# Side-chain swaps in a nanobody against a Tsi6 domain-containing protein

The target is a Tsi6 domain-containing protein from Gammaproteobacteria.

Target sequence: MTATDRLSLLQYEHLGLDDVAAAEFKVALGELRKLALGDRYEHHAALHLGDIAEAENRQQLDQTKNWGIGFLQGLTCAQTLTEEQVRALRGVFQAAAKRSLARMPG

Starting nanobody, numbered sequentially rather than by an antibody scheme: EVQLVESGGGLVQPGGSLRLSCAASGSISNTYASAWYRQAPGKGRELVAGIRRTGRIYYADSVKGRFTISRDNAKNTLYLQMNSLRPEDTAVYYCAFLITDDSDYTIYLYWGQGTLVTVSS

Predicted complex (target, then binder):
Amino acid sequence: MTATDRLSLLQYEHLGLDDVAAAEFKVALGELRKLALGDRYEHHAALHLGDIAEAENRQQLDQTKNWGIGFLQGLTCAQTLTEEQVRALRGVFQAAAKRSLARMPG
Amino acid sequence: EVQLVESGGGLVQPGGSLRLSCAASGSISNTYASAWYRQAPGKGRELVAGIRRTGRIYYADSVKGRFTISRDNAKNTLYLQMNSLRPEDTAVYYCAFLITDDSDYTIYLYWGQGTLVTVSS
Repeated sequence: MTATDRLSLLQYEHLGLDDVAAAEFKVALGELRKLALGDRYEHHAALHLGDIAEAENRQQLDQTKNWGIGFLQGLTCAQTLTEEQVRALRGVFQAAAKRSLARMPG
Repeated sequence: EVQLVESGGGLVQPGGSLRLSCAASGSISNTYASAWYRQAPGKGRELVAGIRRTGRIYYADSVKGRFTISRDNAKNTLYLQMNSLRPEDTAVYYCAFLITDDSDYTIYLYWGQGTLVTVSS
């Protein structure tokens, strides 16, 4: 499977998003791509961003945020990316979570 | 490696019901999503229904209210209950599992062989 095929499949998995969640995912994906992390890490990170955009309540948001934190910690422990790259990626995840939280009641 | 085997297809009259099963075997670590797709002759493959690891369920508009997707995690089996079948539901149905491996950050997409559903008088 090519990188384009994997990303297209992710978009299909999120086609059922409401208009706001879909727009938030597209914003987050744009921010992610600017980091130029390479296909493997970009595609995996995109799955986490999709989960965050799809969260329906604070419990789901907390769950998906925690999965993302685990992913970031794994990258740090393996020294797969630089500290600067991990910090930038964490910022993309945090911004996505903030947007998702802002559309939730309470 | 993961292997997917669909079953439950067949010939049924309009208004009838079928239940598709997709048994997943092998090394199943983290399933991000599992779904049913279908492909009618001469057409592209389309997503019918899906379950995400968050529990969120998706249905295509054409099947809402008639089809029900479910998963038995203990058996690693994905189901599609198809009720009130119509001739336009005629297609080969495929299950798909999107599986992640956090140890090397690899994403795997597995497809079954397909099971034919024919809705015809």

All structures and binding effects described here are computed rather than measured.

1. Is swapping the binder's arginine 53 to asparagine, aspartate 104 to asparagine and isoleucine 107 to leucine neutral for binding? No, it is predicted to be very detrimental. In the starting design, Arg53 in CDR2 forms a salt bridge with target Asp51 and lies against target Trp67. In CDR3, Asp104 hydrogen-bonds through its backbone to target Arg40, and Ile107 rests on target His43 and Leu47. The variant cannot be placed reliably. Losing the salt bridge is one plausible cause, and the starting design remains the parent.

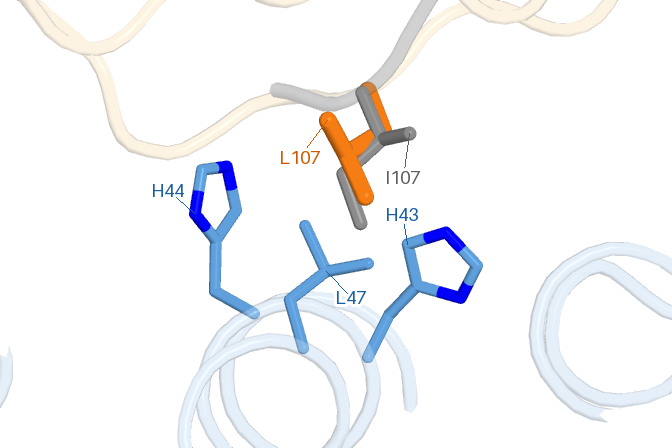
Isoleucine 107 to leucine near target His43, His44 and Leu47, with the old side chain gray, the new one orange and target residues blue. Throughout, dashed lines are the polar contacts of just the one model drawn; only those that persist from model to model count as bonds in the text.

2. Does alanine 33 to leucine make this a better binder? Yes, in the prediction it does. Ala33 in CDR1 has no consistent target contact, whereas Leu33 grazes target Leu15, and binder Arg56 gains packing against target Glu54. The larger hydrophobic side chain may fill space or steady the neighboring loops, though so light a contact explains little. This variant becomes the parent.

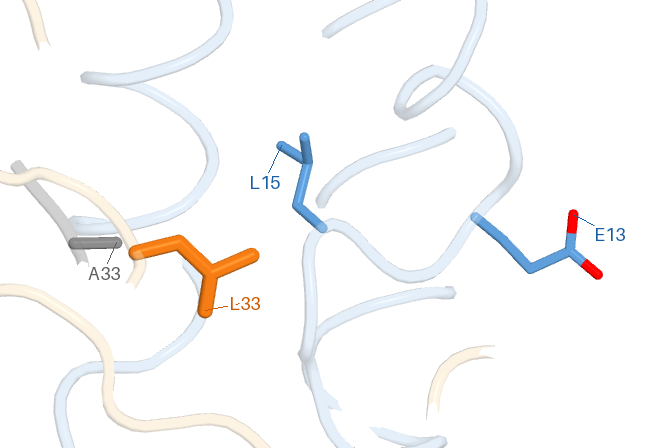
Alanine 33 to leucine, with target Glu13 and Leu15.

3. What does tyrosine 110 to lysine do to binding? It weakens predicted binding, so the parent stays. Neither side chain at this CDR3 position holds a contact with the target. Yet the binder shifts: its Tyr32 loses hydrogen bonds to target Leu47 and Asp51, and its Thr100 leaves target His44, although its Tyr105 gains a backbone bond to that histidine. Tyr110 may support the loop's shape.

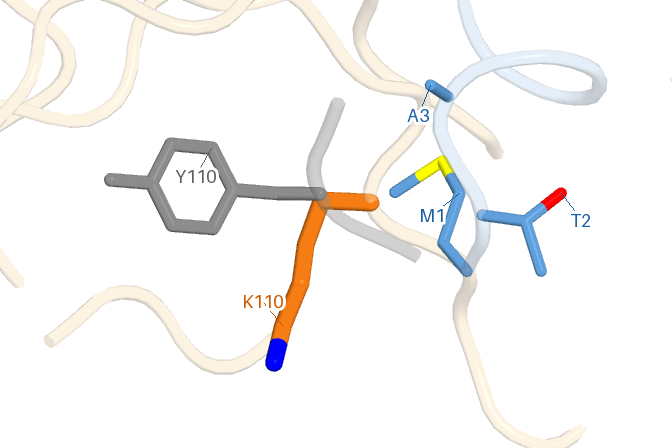
Tyrosine 110 to lysine, with target Met1, Thr2 and Ala3.

4. If the tyrosine 32 to glutamate variant were made, would it lose grip on the target? Yes, its grip is expected to loosen greatly, and the swap is dropped. Tyr32 in CDR1 packs against target Leu47 and Asp51, hydrogen-bonding to the backbone of the first and the side chain of the second. With glutamate, no dependable complex emerges, probably because it removes the ring and brings negative charge toward an aspartate.

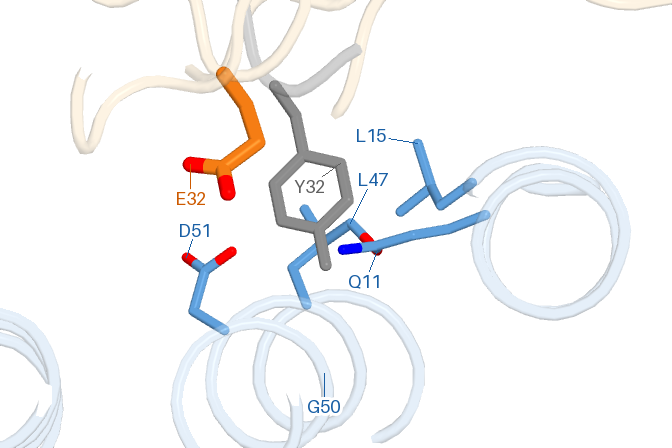
Tyrosine 32 to glutamate, with target Leu15, Leu47 and Asp51.

5. Are arginine 52 to methionine, aspartate 102 to histidine and leucine 109 to isoleucine together a neutral change? No, they are computed to be highly detrimental. The parent's Arg52 in CDR2 forms salt bridges with target Asp51 and Glu54, which uncharged methionine cannot do. Its Asp102 hydrogen-bonds to target His44, while its Leu109 only brushes the target. The variant's placement is uncertain, so blaming the lost positive charge is an inference. The parent stays.

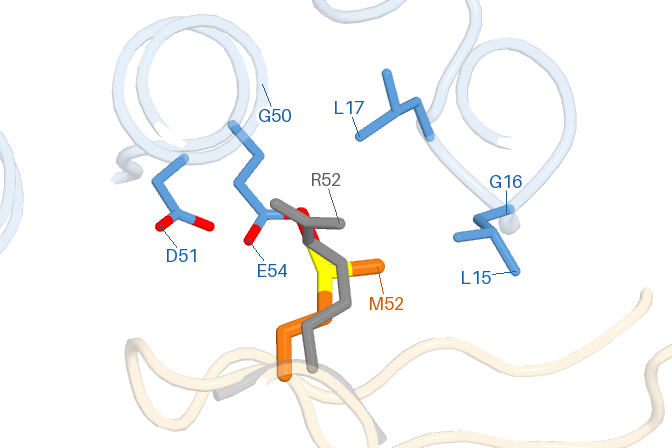
Arginine 52 to methionine, with target Leu15, Leu17, Asp51 and Glu54.

6. Do arginine 52 to valine, aspartate 104 to histidine and tyrosine 105 to histidine make a better binder? No, the prediction is a far worse one, and the parent is kept. Binder Tyr105 sits among target Arg40, Tyr41, His44, Phe71 and Leu75, a largely hydrophobic pocket that may suit the more polar histidine poorly. Valine also cannot replace the salt bridges of binder Arg52. No trustworthy structure is available to check either explanation.

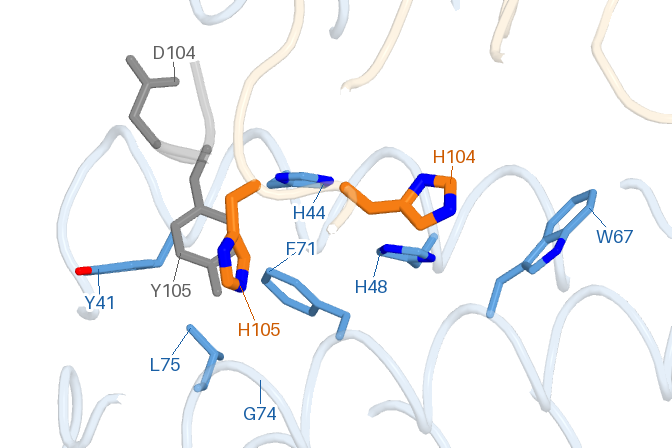
Tyrosine 105 to histidine and aspartate 104 to histidine, with target Tyr41, His44, Phe71 and Leu75.

7. What do tyrosine 105 to leucine, isoleucine 107 to alanine and tyrosine 110 to threonine do to binding? Nothing notable; predicted binding holds about steady, and the parent stays. Binder Leu105 meets target Tyr41, Phe71, Gly74 and Leu75, suggesting that the pocket accepts a nonaromatic hydrophobe. Binder Ala107 touches target His44 instead of His43 and Leu47, and Thr110 stays off the target. As the binder shifts, its Asp102 and Thr106 gain hydrogen bonds to target His48 and His44 respectively, so gains may offset losses.

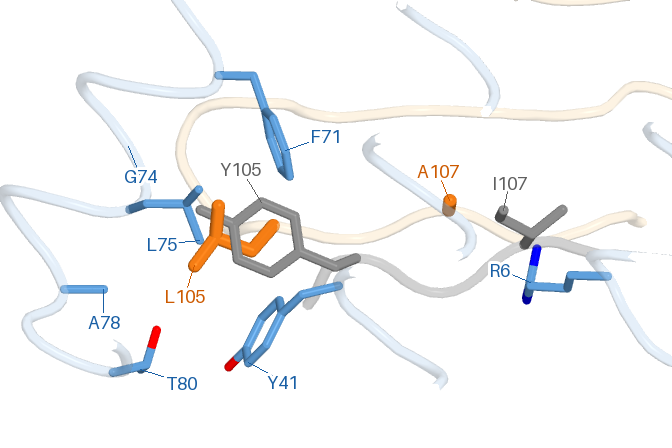
Tyrosine 105 to leucine and isoleucine 107 to alanine, with target Arg6, Tyr41, Phe71 and Leu75.

8. Would a variant with arginine 52 to methionine, arginine 56 to glutamate and tyrosine 105 to aspartate lose grip? Yes, its modelled grip loosens sharply, and it is set aside. The parent's Arg52 pairs with target Asp51 and Glu54, and its Arg56 with target Asp18 and Glu56. The variant finds no convincing fit. It probably turns negative charge toward this acidic surface, and burying aspartate in the hydrophobic pocket would also be costly.

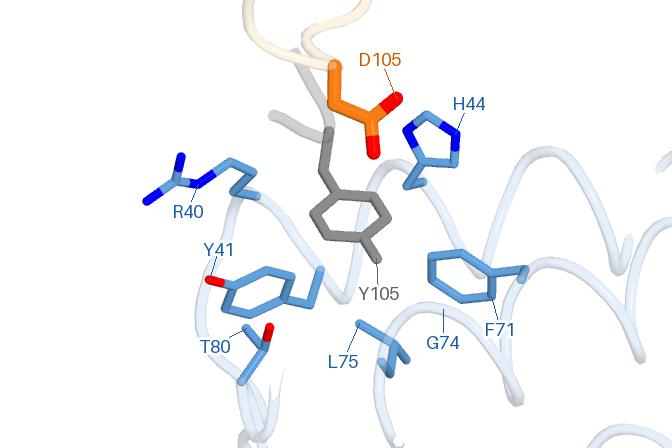
Tyrosine 105 to aspartate, laid onto the parent's pose, with target Tyr41, His44, Phe71 and Leu75.

9. Is tyrosine 110 to alanine neutral as far as binding goes? No, it is predicted to be detrimental, and is not kept. Again neither residue has a lasting target contact, but the binder moves. Its Thr100 and Asp102 lose target His44, while its Tyr105 loses packing against target Arg40 and gains a backbone bond to target His44. With lysine and alanine both unfavorable, an indirect structural role for Tyr110 seems likely.

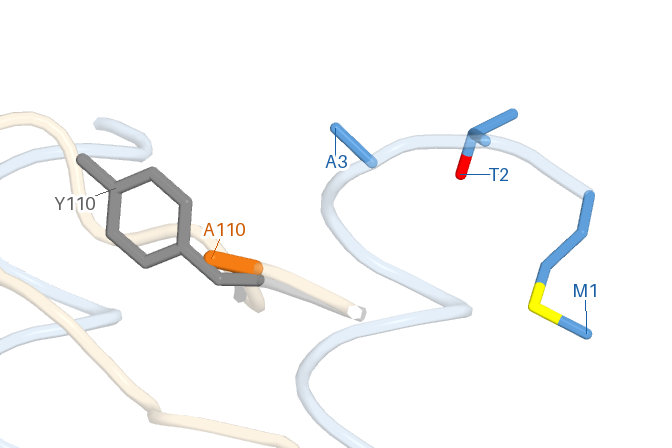
Tyrosine 110 to alanine, with target Met1, Thr2 and Ala3.

10. Do isoleucine 107 to valine, leucine 109 to phenylalanine and tyrosine 110 to histidine improve the binder? No, they give a worse one in the prediction, so the parent stays. Binder Val107 keeps target Leu47 and trades His43 for His44, while Phe109 and His110 pick up contacts near the target's N-terminus. Elsewhere, binder Arg52 and Asp102 lose hydrogen bonds to target Leu15 and His44 respectively. New peripheral contacts may not repay the disturbance.

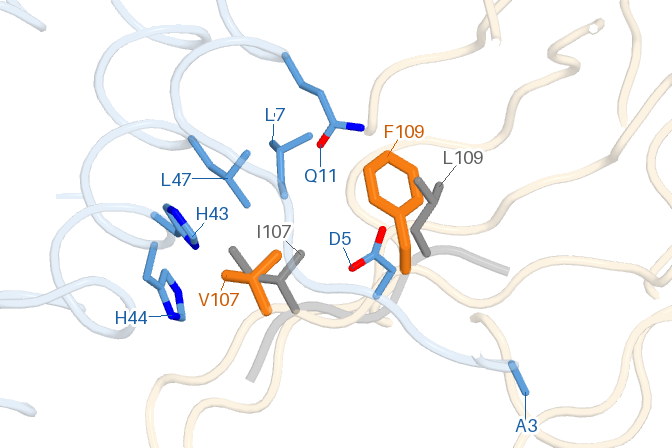
Isoleucine 107 to valine and leucine 109 to phenylalanine, with target Asp5, Leu7, His44 and Leu47.

11. What happens to binding with arginine 52 to asparagine, aspartate 102 to histidine and leucine 109 to tyrosine? It is predicted to weaken greatly, and the swaps are dropped. Short, neutral asparagine cannot reproduce the salt bridges from binder Arg52 to target Asp51 and Glu54. This echoes methionine and valine at that position, but each comes with other swaps, and the new contacts are again unresolved.

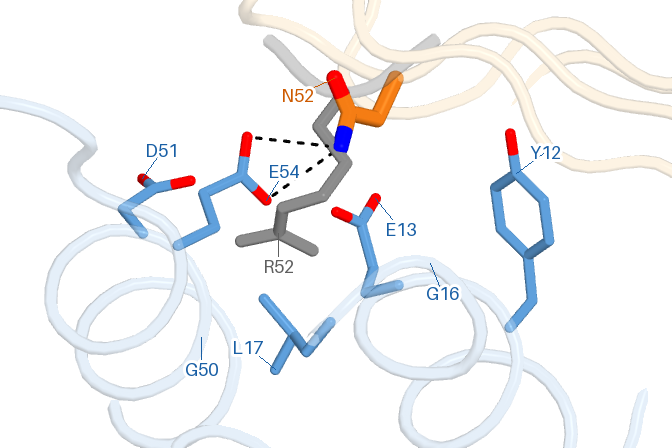
Arginine 52 to asparagine, with target Leu17, Asp51 and Glu54.

12. Would arginine 53 to lysine, arginine 56 to serine and tyrosine 108 to phenylalanine cost the binder grip? Yes, its grip is expected to loosen severely, so the parent stands. No clear binding arrangement emerges. Serine cannot keep binder Arg56's salt bridges to target Asp18 and Glu56. Lysine preserves charge but lacks arginine's flat end group, which may suit target Trp67. Binder Tyr108 has no regular target contact to lose.

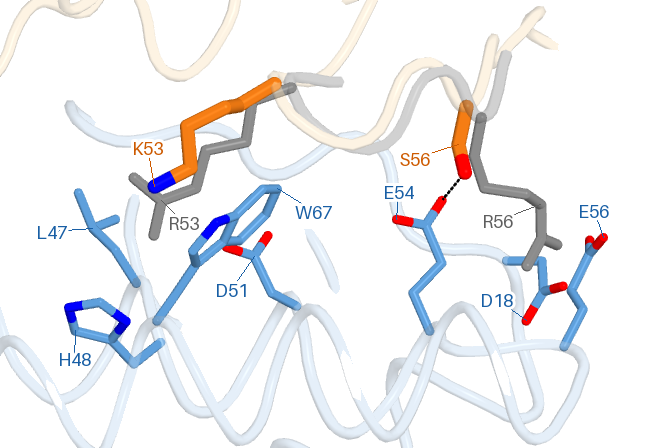
Arginine 56 to serine and arginine 53 to lysine, with target Asp18, Asp51, Glu56 and Trp67.

13. Is combining threonine 100 to tyrosine, leucine 109 to isoleucine and tyrosine 110 to leucine neutral? No, it is computed to be very detrimental, and the parent stays. Binder Thr100 lies against target His44, where a bulky ring might not fit, and removing Tyr110 has already been unfavorable on its own. The variant's position is too uncertain to show which matters.

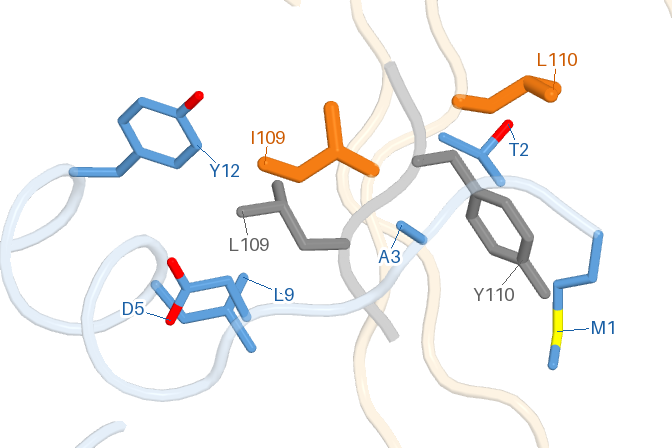
Leucine 109 to isoleucine and tyrosine 110 to leucine, with target Met1, Ala3, Asp5 and Leu9.

14. Do arginine 52 to lysine, tyrosine 58 to phenylalanine and isoleucine 107 to valine make a better binder? Yes, they are predicted to, and all three pass into the parent. Binder Lys52 gives up target Asp51 but retains the salt bridge to Glu54 and the bond to Leu15's backbone. Binder Phe58 stays on target Gly16, and Val107 adds target Leu7 and His44 to His43 and Leu47. The binder's framework Tyr37 gains packing and a hydrogen bond with target His14, while its Asp102 loses target His44. Preserving chemistry while trimming size may allow a closer fit, though no single swap can take the credit.

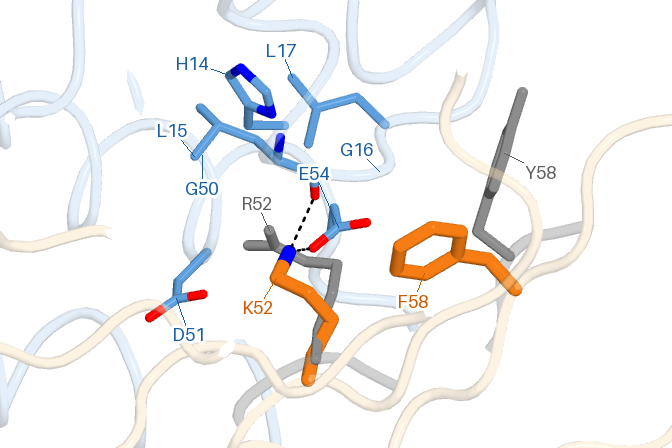
Arginine 52 to lysine and tyrosine 58 to phenylalanine, with target Leu15, Gly16, Asp51 and Glu54.

15. What do leucine 33 to serine, arginine 53 to tyrosine and threonine 100 to asparagine do to binding? They weaken it greatly in the prediction, and are not kept. In the parent, Leu33 skims target His14, Arg53 pairs with target Asp51, and Thr100 touches target His44. Tyrosine might still lie against target Trp67 but cannot form the salt bridge. Without a reliable complex, that explanation stays tentative.

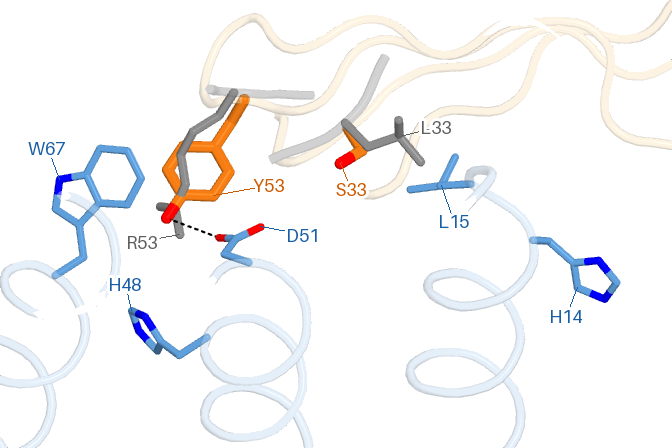
Arginine 53 to tyrosine and leucine 33 to serine, with target His14, Asp51 and Trp67.

16. Would a variant with tyrosine 105 to phenylalanine, threonine 106 to arginine and tyrosine 108 to serine lose grip? No, its predicted grip tightens, and it becomes the parent. Binder Phe105 lacks the hydroxyl that bonds to target Gly74's backbone, but packs against target Gly74 and Ala78 as well as Tyr41, Phe71 and Leu75. Binder Arg106 turns a light touch on target Arg40 into packing, despite their like charges, while Ser108 loses target Thr4. A better hydrophobic fit is plausible, but the swaps are not tested separately.

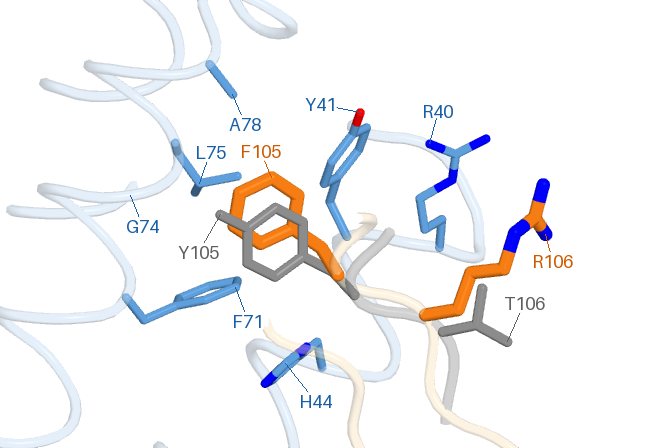
Tyrosine 105 to phenylalanine and threonine 106 to arginine, with target Arg40, Tyr41, Phe71 and Ala78.

17. Are tyrosine 32 to alanine, arginine 53 to valine and valine 107 to glutamine neutral for binding? No, they are predicted to be severely detrimental, so the parent stays. Binder Tyr32 and Arg53 both hold target Asp51, and neither replacement side chain can hydrogen-bond to it. Glutamine also brings polarity to where binder Val107 meets target Leu47. Any of these could explain why no credible complex appears.

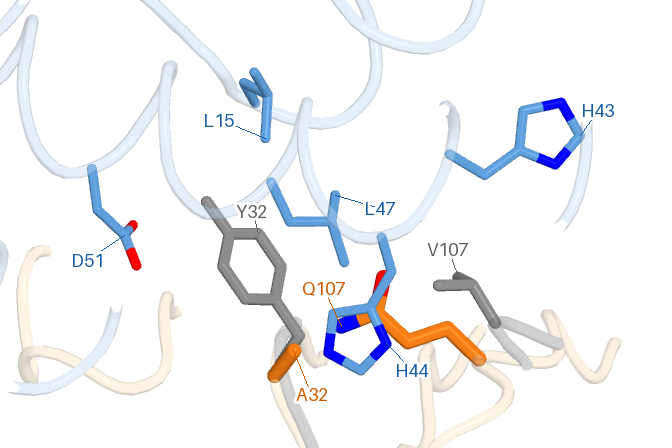
Valine 107 to glutamine and tyrosine 32 to alanine, laid onto the parent's pose, with target His43, His44, Leu47 and Asp51.

18. Do tyrosine 32 to methionine, lysine 52 to arginine and phenylalanine 105 to valine yield a better binder? No, a far worse one is predicted, and it is dropped. Binder Met32 loses the hydrogen bonds to target Leu47 and Asp51, and the short Val105 no longer reaches target Tyr41 or Phe71. The binder shifts, breaking its Tyr37 contact with target His14 and its Arg53 salt bridge. Binder Arg52 pairs with target Glu13, Asp51 and Glu54, but apparently cannot compensate.

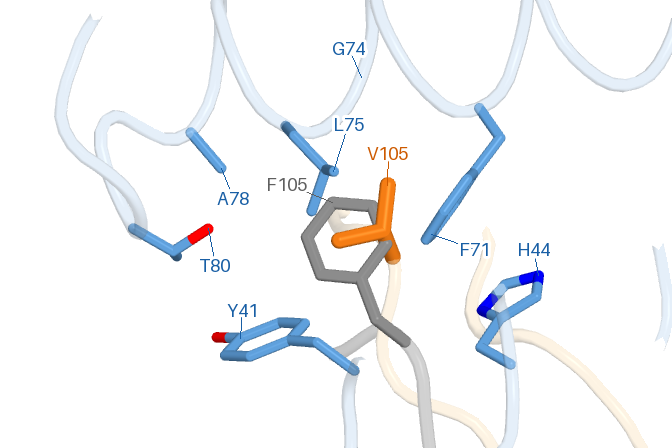
Phenylalanine 105 to valine, with target Tyr41, Phe71, Gly74 and Leu75.

19. What do arginine 53 to glycine, phenylalanine 105 to tyrosine and valine 107 to tyrosine do to binding? They greatly weaken predicted binding, leaving the variant's placement unclear and the parent unchanged. Earlier parents carry Tyr105, so suspicion falls on the other swaps. Glycine removes the side chain that holds target Asp51 and Trp67, and binder Tyr107 may crowd target His43, His44 and Leu47.

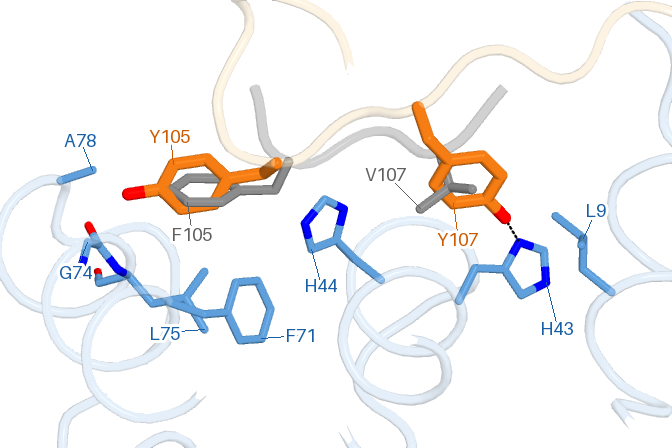
Phenylalanine 105 to tyrosine and valine 107 to tyrosine, with target His43, His44, Phe71 and Leu75.

The best design comes from trial 16 and carries Leu33, Lys52, Phe58, Phe105, Arg106, Val107 and Ser108. It is predicted to bind far better than the start, with moderate confidence in the modelled interface.

Final sequence: EVQLVESGGGLVQPGGSLRLSCAASGSISNTYLSAWYRQAPGKGRELVAGIKRTGRIFYADSVKGRFTISRDNAKNTLYLQMNSLRPEDTAVYYCAFLITDDSDFRVSLYWGQGTLVTVSS

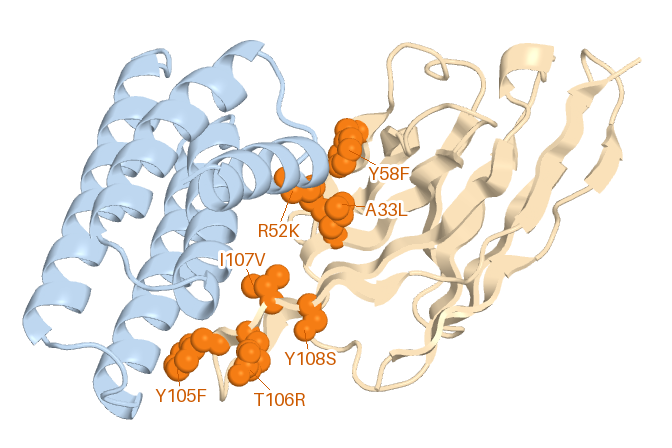
The final complex, with the target pale blue, the binder pale orange and side chains that differ from the start as orange spheres.

Against this target, the predictions favor positive side chains in CDR2: arginine at 53 for target Asp51 and Trp67, and lysine or arginine at 52 plus arginine at 56 for the acidic surface around target Glu54. In CDR1 they favor tyrosine at 32, which both packs and hydrogen-bonds at target Leu47 and Asp51, and leucine over alanine at 33.

In CDR3, they favor a sizeable hydrophobic side chain at 105 for the pocket of target Tyr41, Phe71 and Leu75. Phenylalanine appears in the best design, and tyrosine and leucine also seem to fit. Valine or isoleucine suits 107, threonine suits 100, and tyrosine is worth keeping at 110 despite its lack of steady contact.

The predictions argue against stripping positive charge from CDR2, placing an acid at 32 or 56, making 105 small or charged, and putting bulky rings at 100 or 107. Only binder positions 32, 33 and 110 are tested alone, so the remaining preferences are inferred from combined swaps.